# Nanobody replacements against a Cystobacter ferrugineus immunity protein

The target is the Immunity MXAN-0049 protein domain-containing protein from Cystobacter ferrugineus.

Target sequence: MARYFELMDDRQSTSRWHLGVPVDEQGQEIDPWQFKHGRWIDLEGVPRFPLDVRGDPLDYCWAAFSIPVVHERVVQLFERMDVRDVQFIPVRIEGNEEPCFILNALRIIQCIDDARCRRVEYWKPEDDRPDKLGQYRVVSGLRIDLAKVGDARVFRPWGWRVALIVSEDLKQAMDAEGITGTRFVEV

Starting nanobody (VHH), numbered sequentially along the chain: EVQLVESGGGVVQPGGSLRLSCAASGSISSDYLMAWYRQAPGKQRELVALIYSNGKIKSADSVKGRFTISRVNAKDTVYLQMNSLRPEDTALYYCYMRQIYKYTLEWYWGQGTLVTVSS

Co-folded model of the target and the binder:
Amino acid sequence: MARYFELMDDRQSTSRWHLGVPVDEQGQEIDPWQFKHGRWIDLEGVPRFPLDVRGDPLDYCWAAFSIPVVHERVVQLFERMDVRDVQFIPVRIEGNEEPCFILNALRIIQCIDDARCRRVEYWKPEDDRPDKLGQYRVVSGLRIDLAKVGDARVFRPWGWRVALIVSEDLKQAMDAEGITGTRFVEV
Amino acid sequence: EVQLVESGGGVVQPGGSLRLSCAASGSISSDYLMAWYRQAPGKQRELVALIYSNGKIKSADSVKGRFTISRVNAKDTVYLQMNSLRPEDTALYYCYMRQIYKYTLEWYWGQGTLVTVSS
């Protein structure tokens, strides 16, 4: 059976750059949560990322609010493997001329295997968040039900959209290409 | 949405020539590139040559001096002229297009056209 991994950024390097909250061409902050909704985004300009901390560029990193930002090397890998269900949005990064993109995952899949996770908690009515009912408040030791994901290569779990999940073949390709900044945890 | 149609593949003897063509149609922006890639059996797909919308080109070292990419602007058609063909040029040749359209990156692959160089 295919294996799956949560893709996170590498926090071990002390010399890496850190990207801030993206702004539009007028300098107004862009809603940072829109990139977790699993929906195509119609933009009116090129997002710009400030450098909150100068440092070594990474091929894959989280900007503020865990927005996935990737170098063109990652895009080229996705193109060669014809990985669909993503939108790559051209961006500018302060002081950086290399082509970079927001990776916007377009699929949401209801796949969390509650029984196999180390701990799950749900939003409850007494939390006074009716917009969150039925969704997860806490997930630790994330595990997914492989029968529910089919042949998906990139997606976010329904109800826990902070997680970005990739297939094993994509993870292995990123490792073989030497993509910097990734950290993978099997789910 | 863009469609790519390739033609011109075939069987040729070493030292021979072929010309591949790829016609692009659909929603094409002014910010694009077109390219030829190839994939030999058991190998990864590799870039052969590319051409930008402004006419700039790049070619792989292995084909420089033998293969020439060119474009006809009025038709959004790209050609690959392949001269002095060698057995190692045998591969499935793919047309490729990448563009920025409405502030997002899109890419497209053709179905491929087979080139066989054998005596």

All structures and outcomes below are computed predictions, and none has been checked by experiment.

## 1. L33K and E106L

The first mutant combines L33K in the nanobody's CDR1 with E106L in CDR3, and it scores above the starting design. Neither original residue has a stable contact with the target, and K33 makes none here either. L106, however, rests against W40 in a target loop, while binder R98 loses its close packing with target E72.

Leucine suits the broad face of a tryptophan better than a charged glutamate does, which may explain the gain, although the two replacements are not tested separately. Both are kept in what becomes the best design so far.

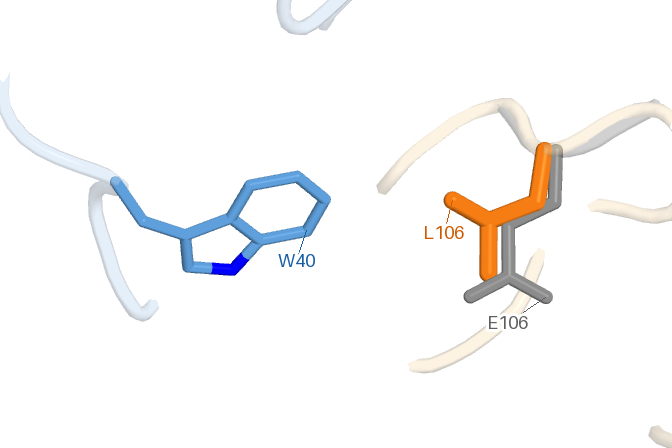
E106L beside target W40, with the old side chain in gray, the new one in orange and the target in blue. In every panel, a dashed line is a polar contact in that particular model; the text follows the consensus of the predictions, so the two can differ.

## 2. T104Y and W107F

With T104Y and W107F together in CDR3, the modelled interface deteriorates sharply. In the best design so far, T104 touches target W40 and hydrogen-bonds to Q87. Binder W107 lies against target E79, V83, R84 and F88, with a hydrogen bond to D82 and another from its backbone to R84.

The mutant has no reliable placement on the target, so its contacts cannot be read. Tyrosine is much bulkier than threonine, and phenylalanine lacks tryptophan's ring NH; either difference could matter. Both replacements are dropped.

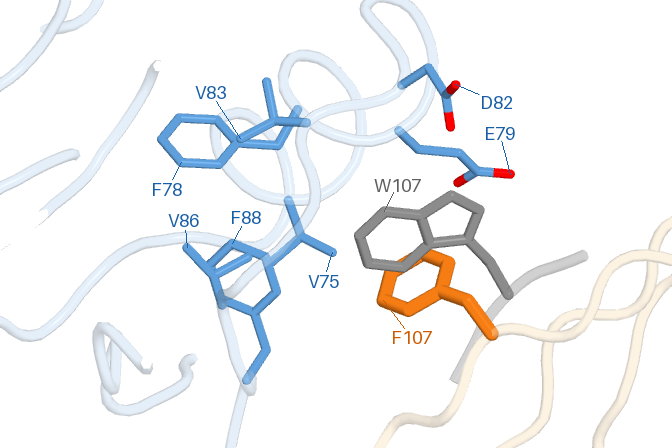
W107F among target residues F78, E79, D82, V83 and F88.

## 3. Y103L

Y103L, also in CDR3, is predicted to impair binding relative to the best design so far. The tyrosine spreads along a target loop, touching L43, E44, G45 and V46, whereas leucine reaches only G45. Binder W107 picks up a contact with target F78, but the design still falls behind.

A long, flat ring probably covers this stretch of loop in a way that a shorter, branched side chain cannot. Y103 stays.

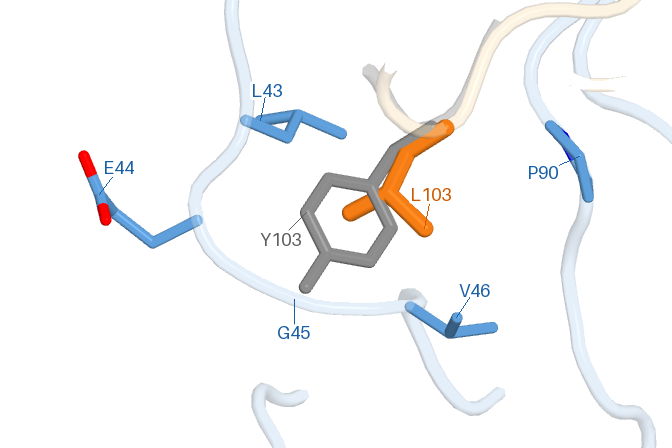
Y103L next to target residues L43, E44, G45, V46 and P90.

## 4. Y96Q

The mutant carrying Y96Q, at the base of CDR3, scores below the best design so far. Y96 both hydrogen-bonds to E79 on the target helix and lays its ring against that residue. Glutamine preserves the hydrogen bond but gives up the packing. Nearby, binder R98 regains close contact with target E72, and binder W107 shifts toward F78 and away from V83 and R84.

A hydrogen bond to E79 is apparently not enough here, which suggests that the ring itself contributes. The replacement is not kept.

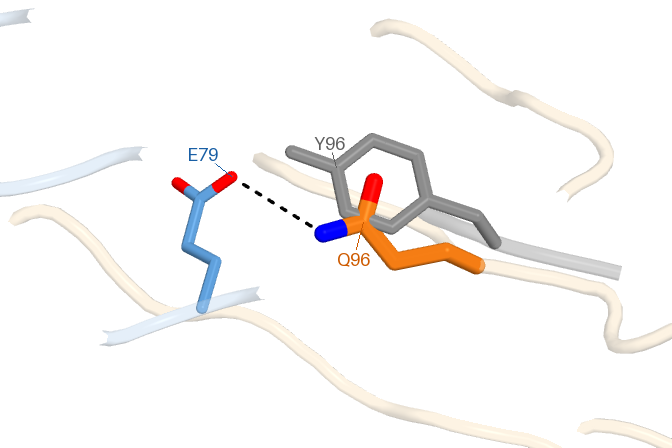
Y96Q beside target E79.

## 5. K33R, S53D, T104Y and W107F

Combining K33R in CDR1 and S53D in CDR2 with T104Y and W107F in CDR3 is predicted to be very harmful. In the best design so far, K33 and S53 have no lasting target contacts, while T104 and W107 hydrogen-bond to target Q87 and D82, respectively.

As in mutant 2, which shares the CDR3 pair, the nanobody cannot be positioned with any certainty. The added replacements do not rescue that pair, and their own effects remain hidden. All four are discarded.

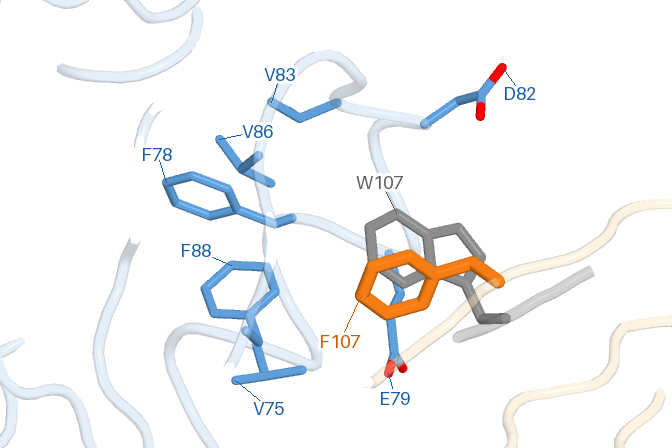
W107F in this mutant, with target residues including E79, D82, V83 and F88.

## 6. Y103R and W107R

Y103R and W107R put arginines in place of two CDR3 aromatics, and the mutant scores far below the best design so far. Y103 had covered the target loop from L43 to V46, and W107 had sat between the helix residue E79 and the strand residue F88. No dependable binding geometry emerges for the mutant.

Arginine might seem a good match for the acidic E44, E79 and D82 of the target. These sites also present nonpolar surface, however, and flexible charged chains probably fill them less well than rings do. The loss cannot be divided between the two replacements, and neither is retained.

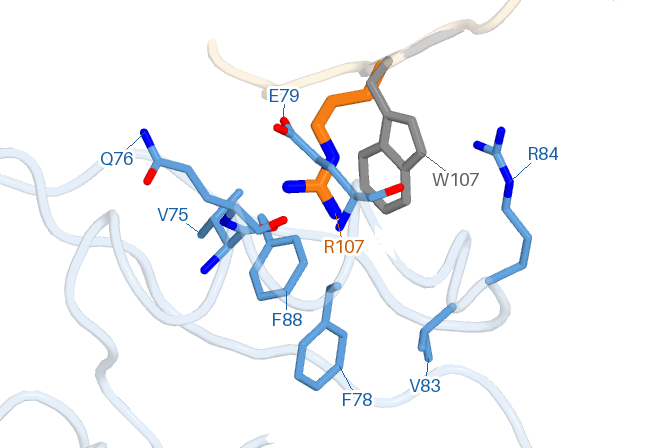
W107R overlaid on the earlier design's pose, near target F78, E79, V83, R84 and F88.

## 7. T104Q and L106W

The modelled interface deteriorates severely when T104Q is paired with L106W. Binder T104 and L106 both touch target W40 beforehand, and T104 also hydrogen-bonds to Q87. Afterward, the arrangement of the complex is too uncertain to interpret.

Both new side chains are larger, so crowding around W40 is a plausible cause. Glutamine can form hydrogen bonds, but its polar group sits farther from the backbone than threonine's hydroxyl. The best design so far is unchanged.

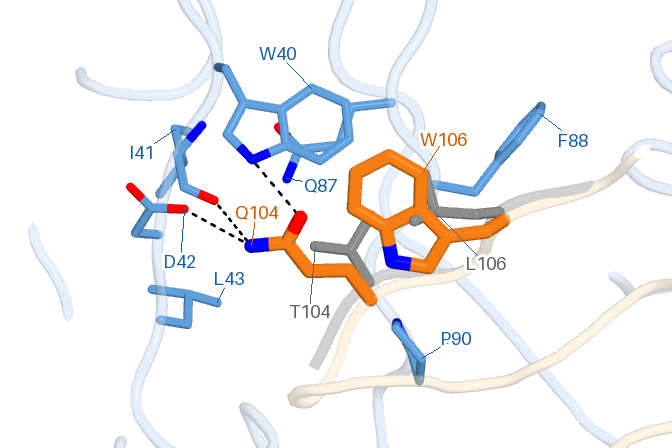
T104Q and L106W with target residues including W40, L43, Q87 and F88.

## 8. T104Y and L106V

T104Y together with L106V is predicted to impair binding greatly. This time the contacts can be followed: Y104 still touches target W40 but lacks the hydrogen bond to Q87, and the shorter V106 no longer holds contact with W40. Binder Y103 also slips off target V46, while binder K33 gains a salt bridge to E72.

Every mutant with T104Y has fared badly, which casts suspicion on a large ring at 104, though it has always come with other replacements. This pair is also set aside.

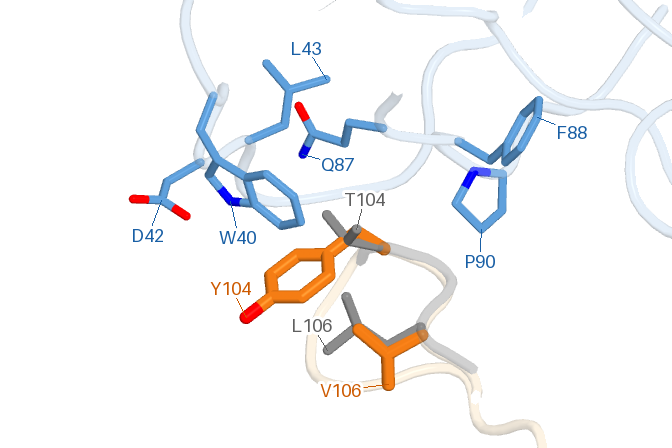
T104Y and L106V near target W40, L43, Q87, F88 and P90.

## 9. R98K

The CDR3 replacement R98K scores far below the best design so far. R98 forms salt bridges with both E72 and E79 on the target helix, and with lysine in its place the nanobody has no well-defined position on the target.

Since the charge is the same, geometry is the likely explanation. Arginine's longer side chain ends in a broad guanidinium group that can engage two carboxylates, which is harder for lysine's single amino group. R98 remains.

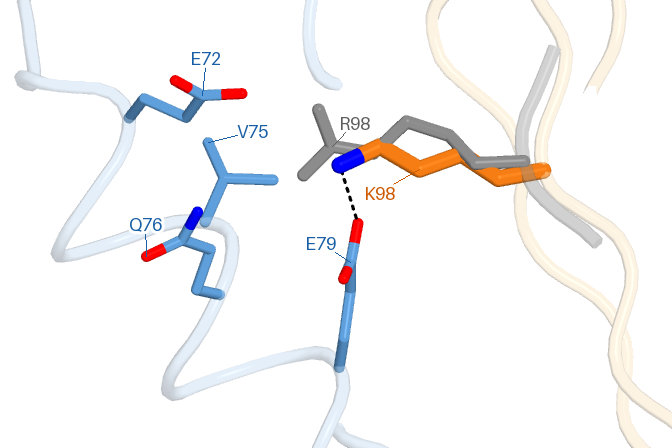
R98K facing target E72, V75, Q76 and E79.

## 10. K102R

Exchanging lysine for arginine in CDR3, K102R is predicted to be harmful. K102 only grazes target L43, and R102 has no persistent contact with the target. So small a change in contacts does not really explain the decline. The lysine is retained.

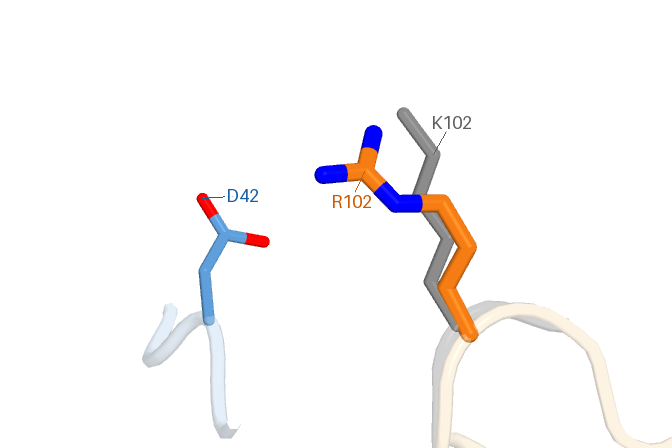
K102R near target D42.

## 11. R98Y

With R98Y, the modelled interface deteriorates drastically. Tyrosine is uncharged and cannot reproduce the salt bridges to target E72 and E79, and the resulting complex is again poorly defined.

Taken with R98K, this suggests that the site needs both the positive charge and the shape of arginine. The design keeps R98.

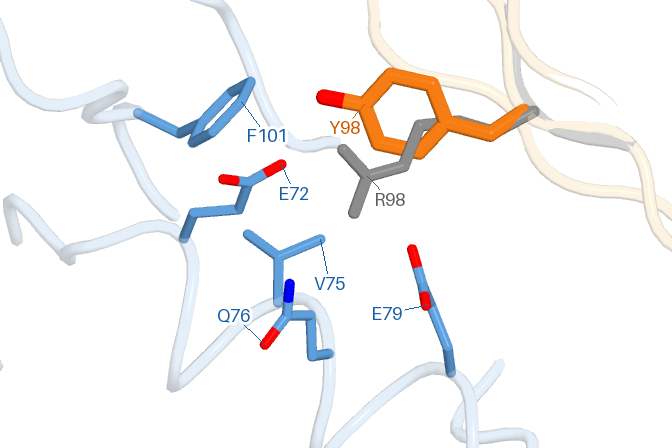
R98Y with target E72, V75, Q76, E79 and F101.

## 12. Y96F

Y96F removes a hydroxyl from the base of CDR3 and is predicted to improve binding. The hydrogen bond to target E79 disappears, but the ring stays against that residue. Binder R98 gains packing with target E72, and binder W107 with F78.

This complements Y96Q, which keeps the hydrogen bond, loses the ring and does worse. The same gains at R98 and W107 appear in that mutant, so they are unlikely to be the whole explanation. The ring seems to be the useful part, and the hydroxyl may not repay the cost of shedding its water. F96 joins the best design so far.

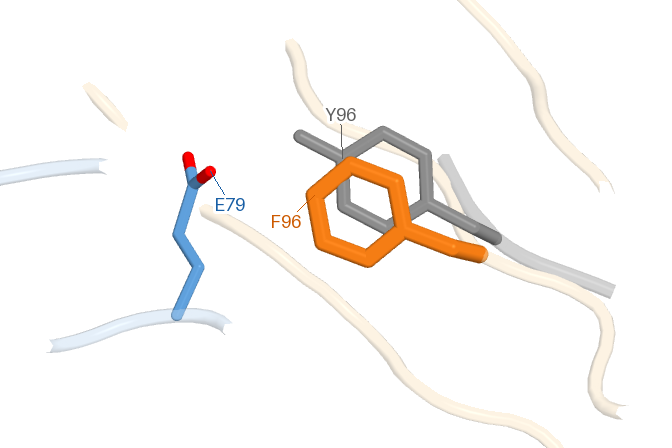
Y96F beside target E79.

## 13. K58E, Y101V, T104S and L105I

This mutant combines K58E in CDR2 with Y101V, T104S and L105I in CDR3, and it scores above the best design so far. Binder positions 58 and 101 make no sustained target contact before or after. S104 keeps the contact with target W40 and the hydrogen bond to Q87, though it does not pack against Q87 as threonine did.

I105 preserves the backbone-to-backbone hydrogen bond with target F88. Its side chain stays against target F101 and trades contact with V75 for contact with F88. Elsewhere, the R98 packing with E72 and the W107 packing with F78 are lost again.

Isoleucine favors an extended backbone, which may suit pairing with the target strand, but no single replacement can be credited. All four are carried forward.

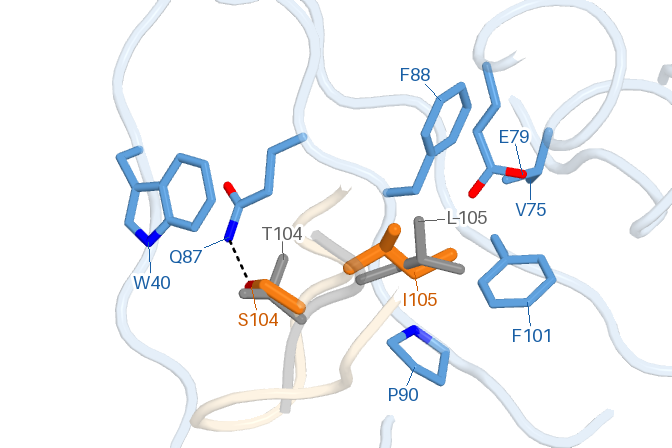
L105I and T104S among target W40, V75, Q87, F88 and F101.

## 14. S104P

On the updated design, S104P is predicted to be strongly harmful. Proline touches target W40 and Q87, but the serine's hydrogen bond to Q87 is gone.

Proline has neither a hydroxyl nor a backbone NH, and it restricts the chain just before I105 pairs with target F88. Any of these features could contribute, so compactness alone seems insufficient at 104. Serine stays.

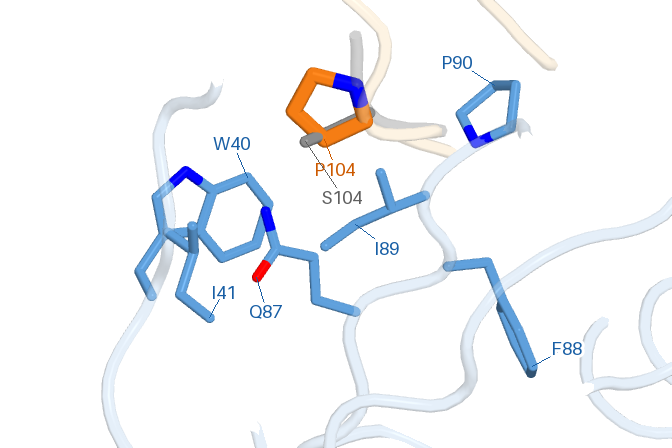
S104P with target W40, I41, Q87, F88, I89 and P90.

## 15. S104F

The S104F mutant scores well below the best design so far, by a large margin. The ring lies against target W40 and Q87 but forms no hydrogen bond to Q87. Binder framework residue W109 also loses its packing against target E79.

Here a large ring at 104 is tested on its own, and the result supports the earlier suspicion about T104Y. The residues that do well, serine and threonine, both carry a hydroxyl close to the backbone, which is probably what this site needs. S104F is not adopted.

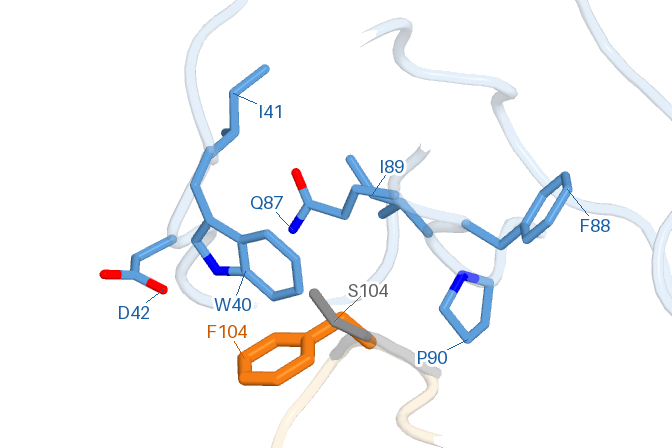
S104F near target residues including W40, Q87, F88 and P90.

## 16. K33R

K33R in CDR1 is predicted to be harmless, scoring about level with the best design so far. In this design K33 forms a salt bridge with target E72, and arginine forms the same bridge.

Unlike position 98, which spans two glutamates, position 33 appears content with either basic side chain. With no clear gain, K33 is kept.

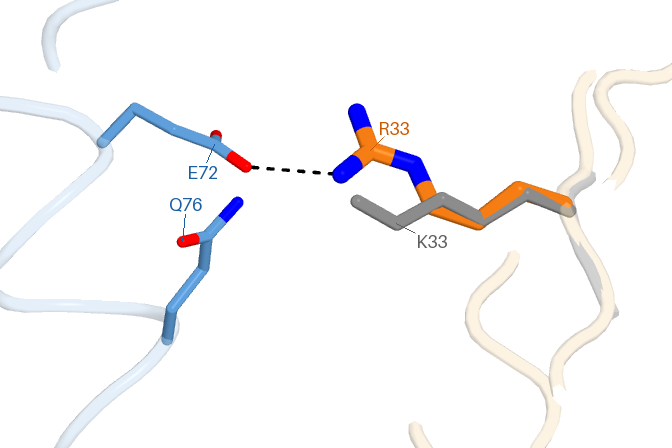
K33R beside target E72 and Q76.

## 17. F96Y and W107F

When F96Y is combined with W107F, the modelled interface deteriorates. Y96 recovers its hydrogen bond to target E79 and keeps the ring contact. F107 touches target E79, D82 and R84 and retains the backbone hydrogen bond to R84, but it loses contact with V83 and F88 and the hydrogen bond to D82. Binder Y103 also loses contact with target L43.

The smaller ring at 107 seems to fill its site less completely. However, F96Y reverses an earlier favorable replacement, so the decline cannot be assigned to W107F alone. Neither is kept.

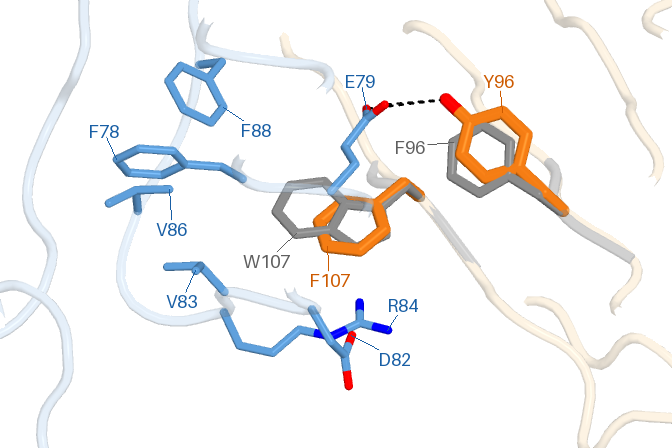
W107F and F96Y with target residues including E79, D82, V83, R84 and F88.

## The best design and what the target favors

The best design overall is mutant 13, which carries L33K, K58E, Y96F, Y101V, T104S, L105I and E106L. It scores far above the starting nanobody, and its interface is predicted with confidence.

Final sequence: EVQLVESGGGVVQPGGSLRLSCAASGSISSDYKMAWYRQAPGKQRELVALIYSNGKIESADSVKGRFTISRVNAKDTVYLQMNSLRPEDTALYYCFMRQIVKYSILWYWGQGTLVTVSS

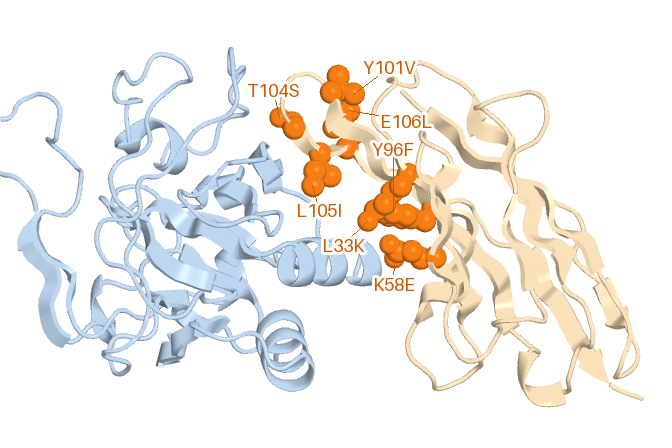
The final complex, with the target in pale blue, the nanobody in pale orange and the side chains that differ from the start as orange spheres.

The predictions favor an interface carried mainly by CDR3. At the target helix, they favor arginine at binder position 98 to bridge E72 and E79, and an aromatic ring at 96 against E79, preferably phenylalanine. Either lysine or arginine at 33 can pair with E72. Framework residues add support, with Y37 against target R80 and W109 against E79 and D82, though neither is varied here.

Along the target strand, the modelled binder pairs the backbone of position 105 with F88 and places isoleucine or leucine against target F101, while binder I100 covers P90. Position 104 does best with a small hydroxyl side chain that hydrogen-bonds to Q87 beside W40, and the best designs also cover W40 with leucine at 106. Tyrosine at 103 suits the target loop from L43 to V46. Tryptophan at 107 reaches both F88 and D82, although its replacements are only seen in combination with others.

The predictions argue most strongly against lysine or tyrosine at 98 and against proline or a bulky residue at 104. They also disfavor glutamine at 96, leucine at 103, arginine at 102 and the paired exchange of Y103 and W107 for arginines.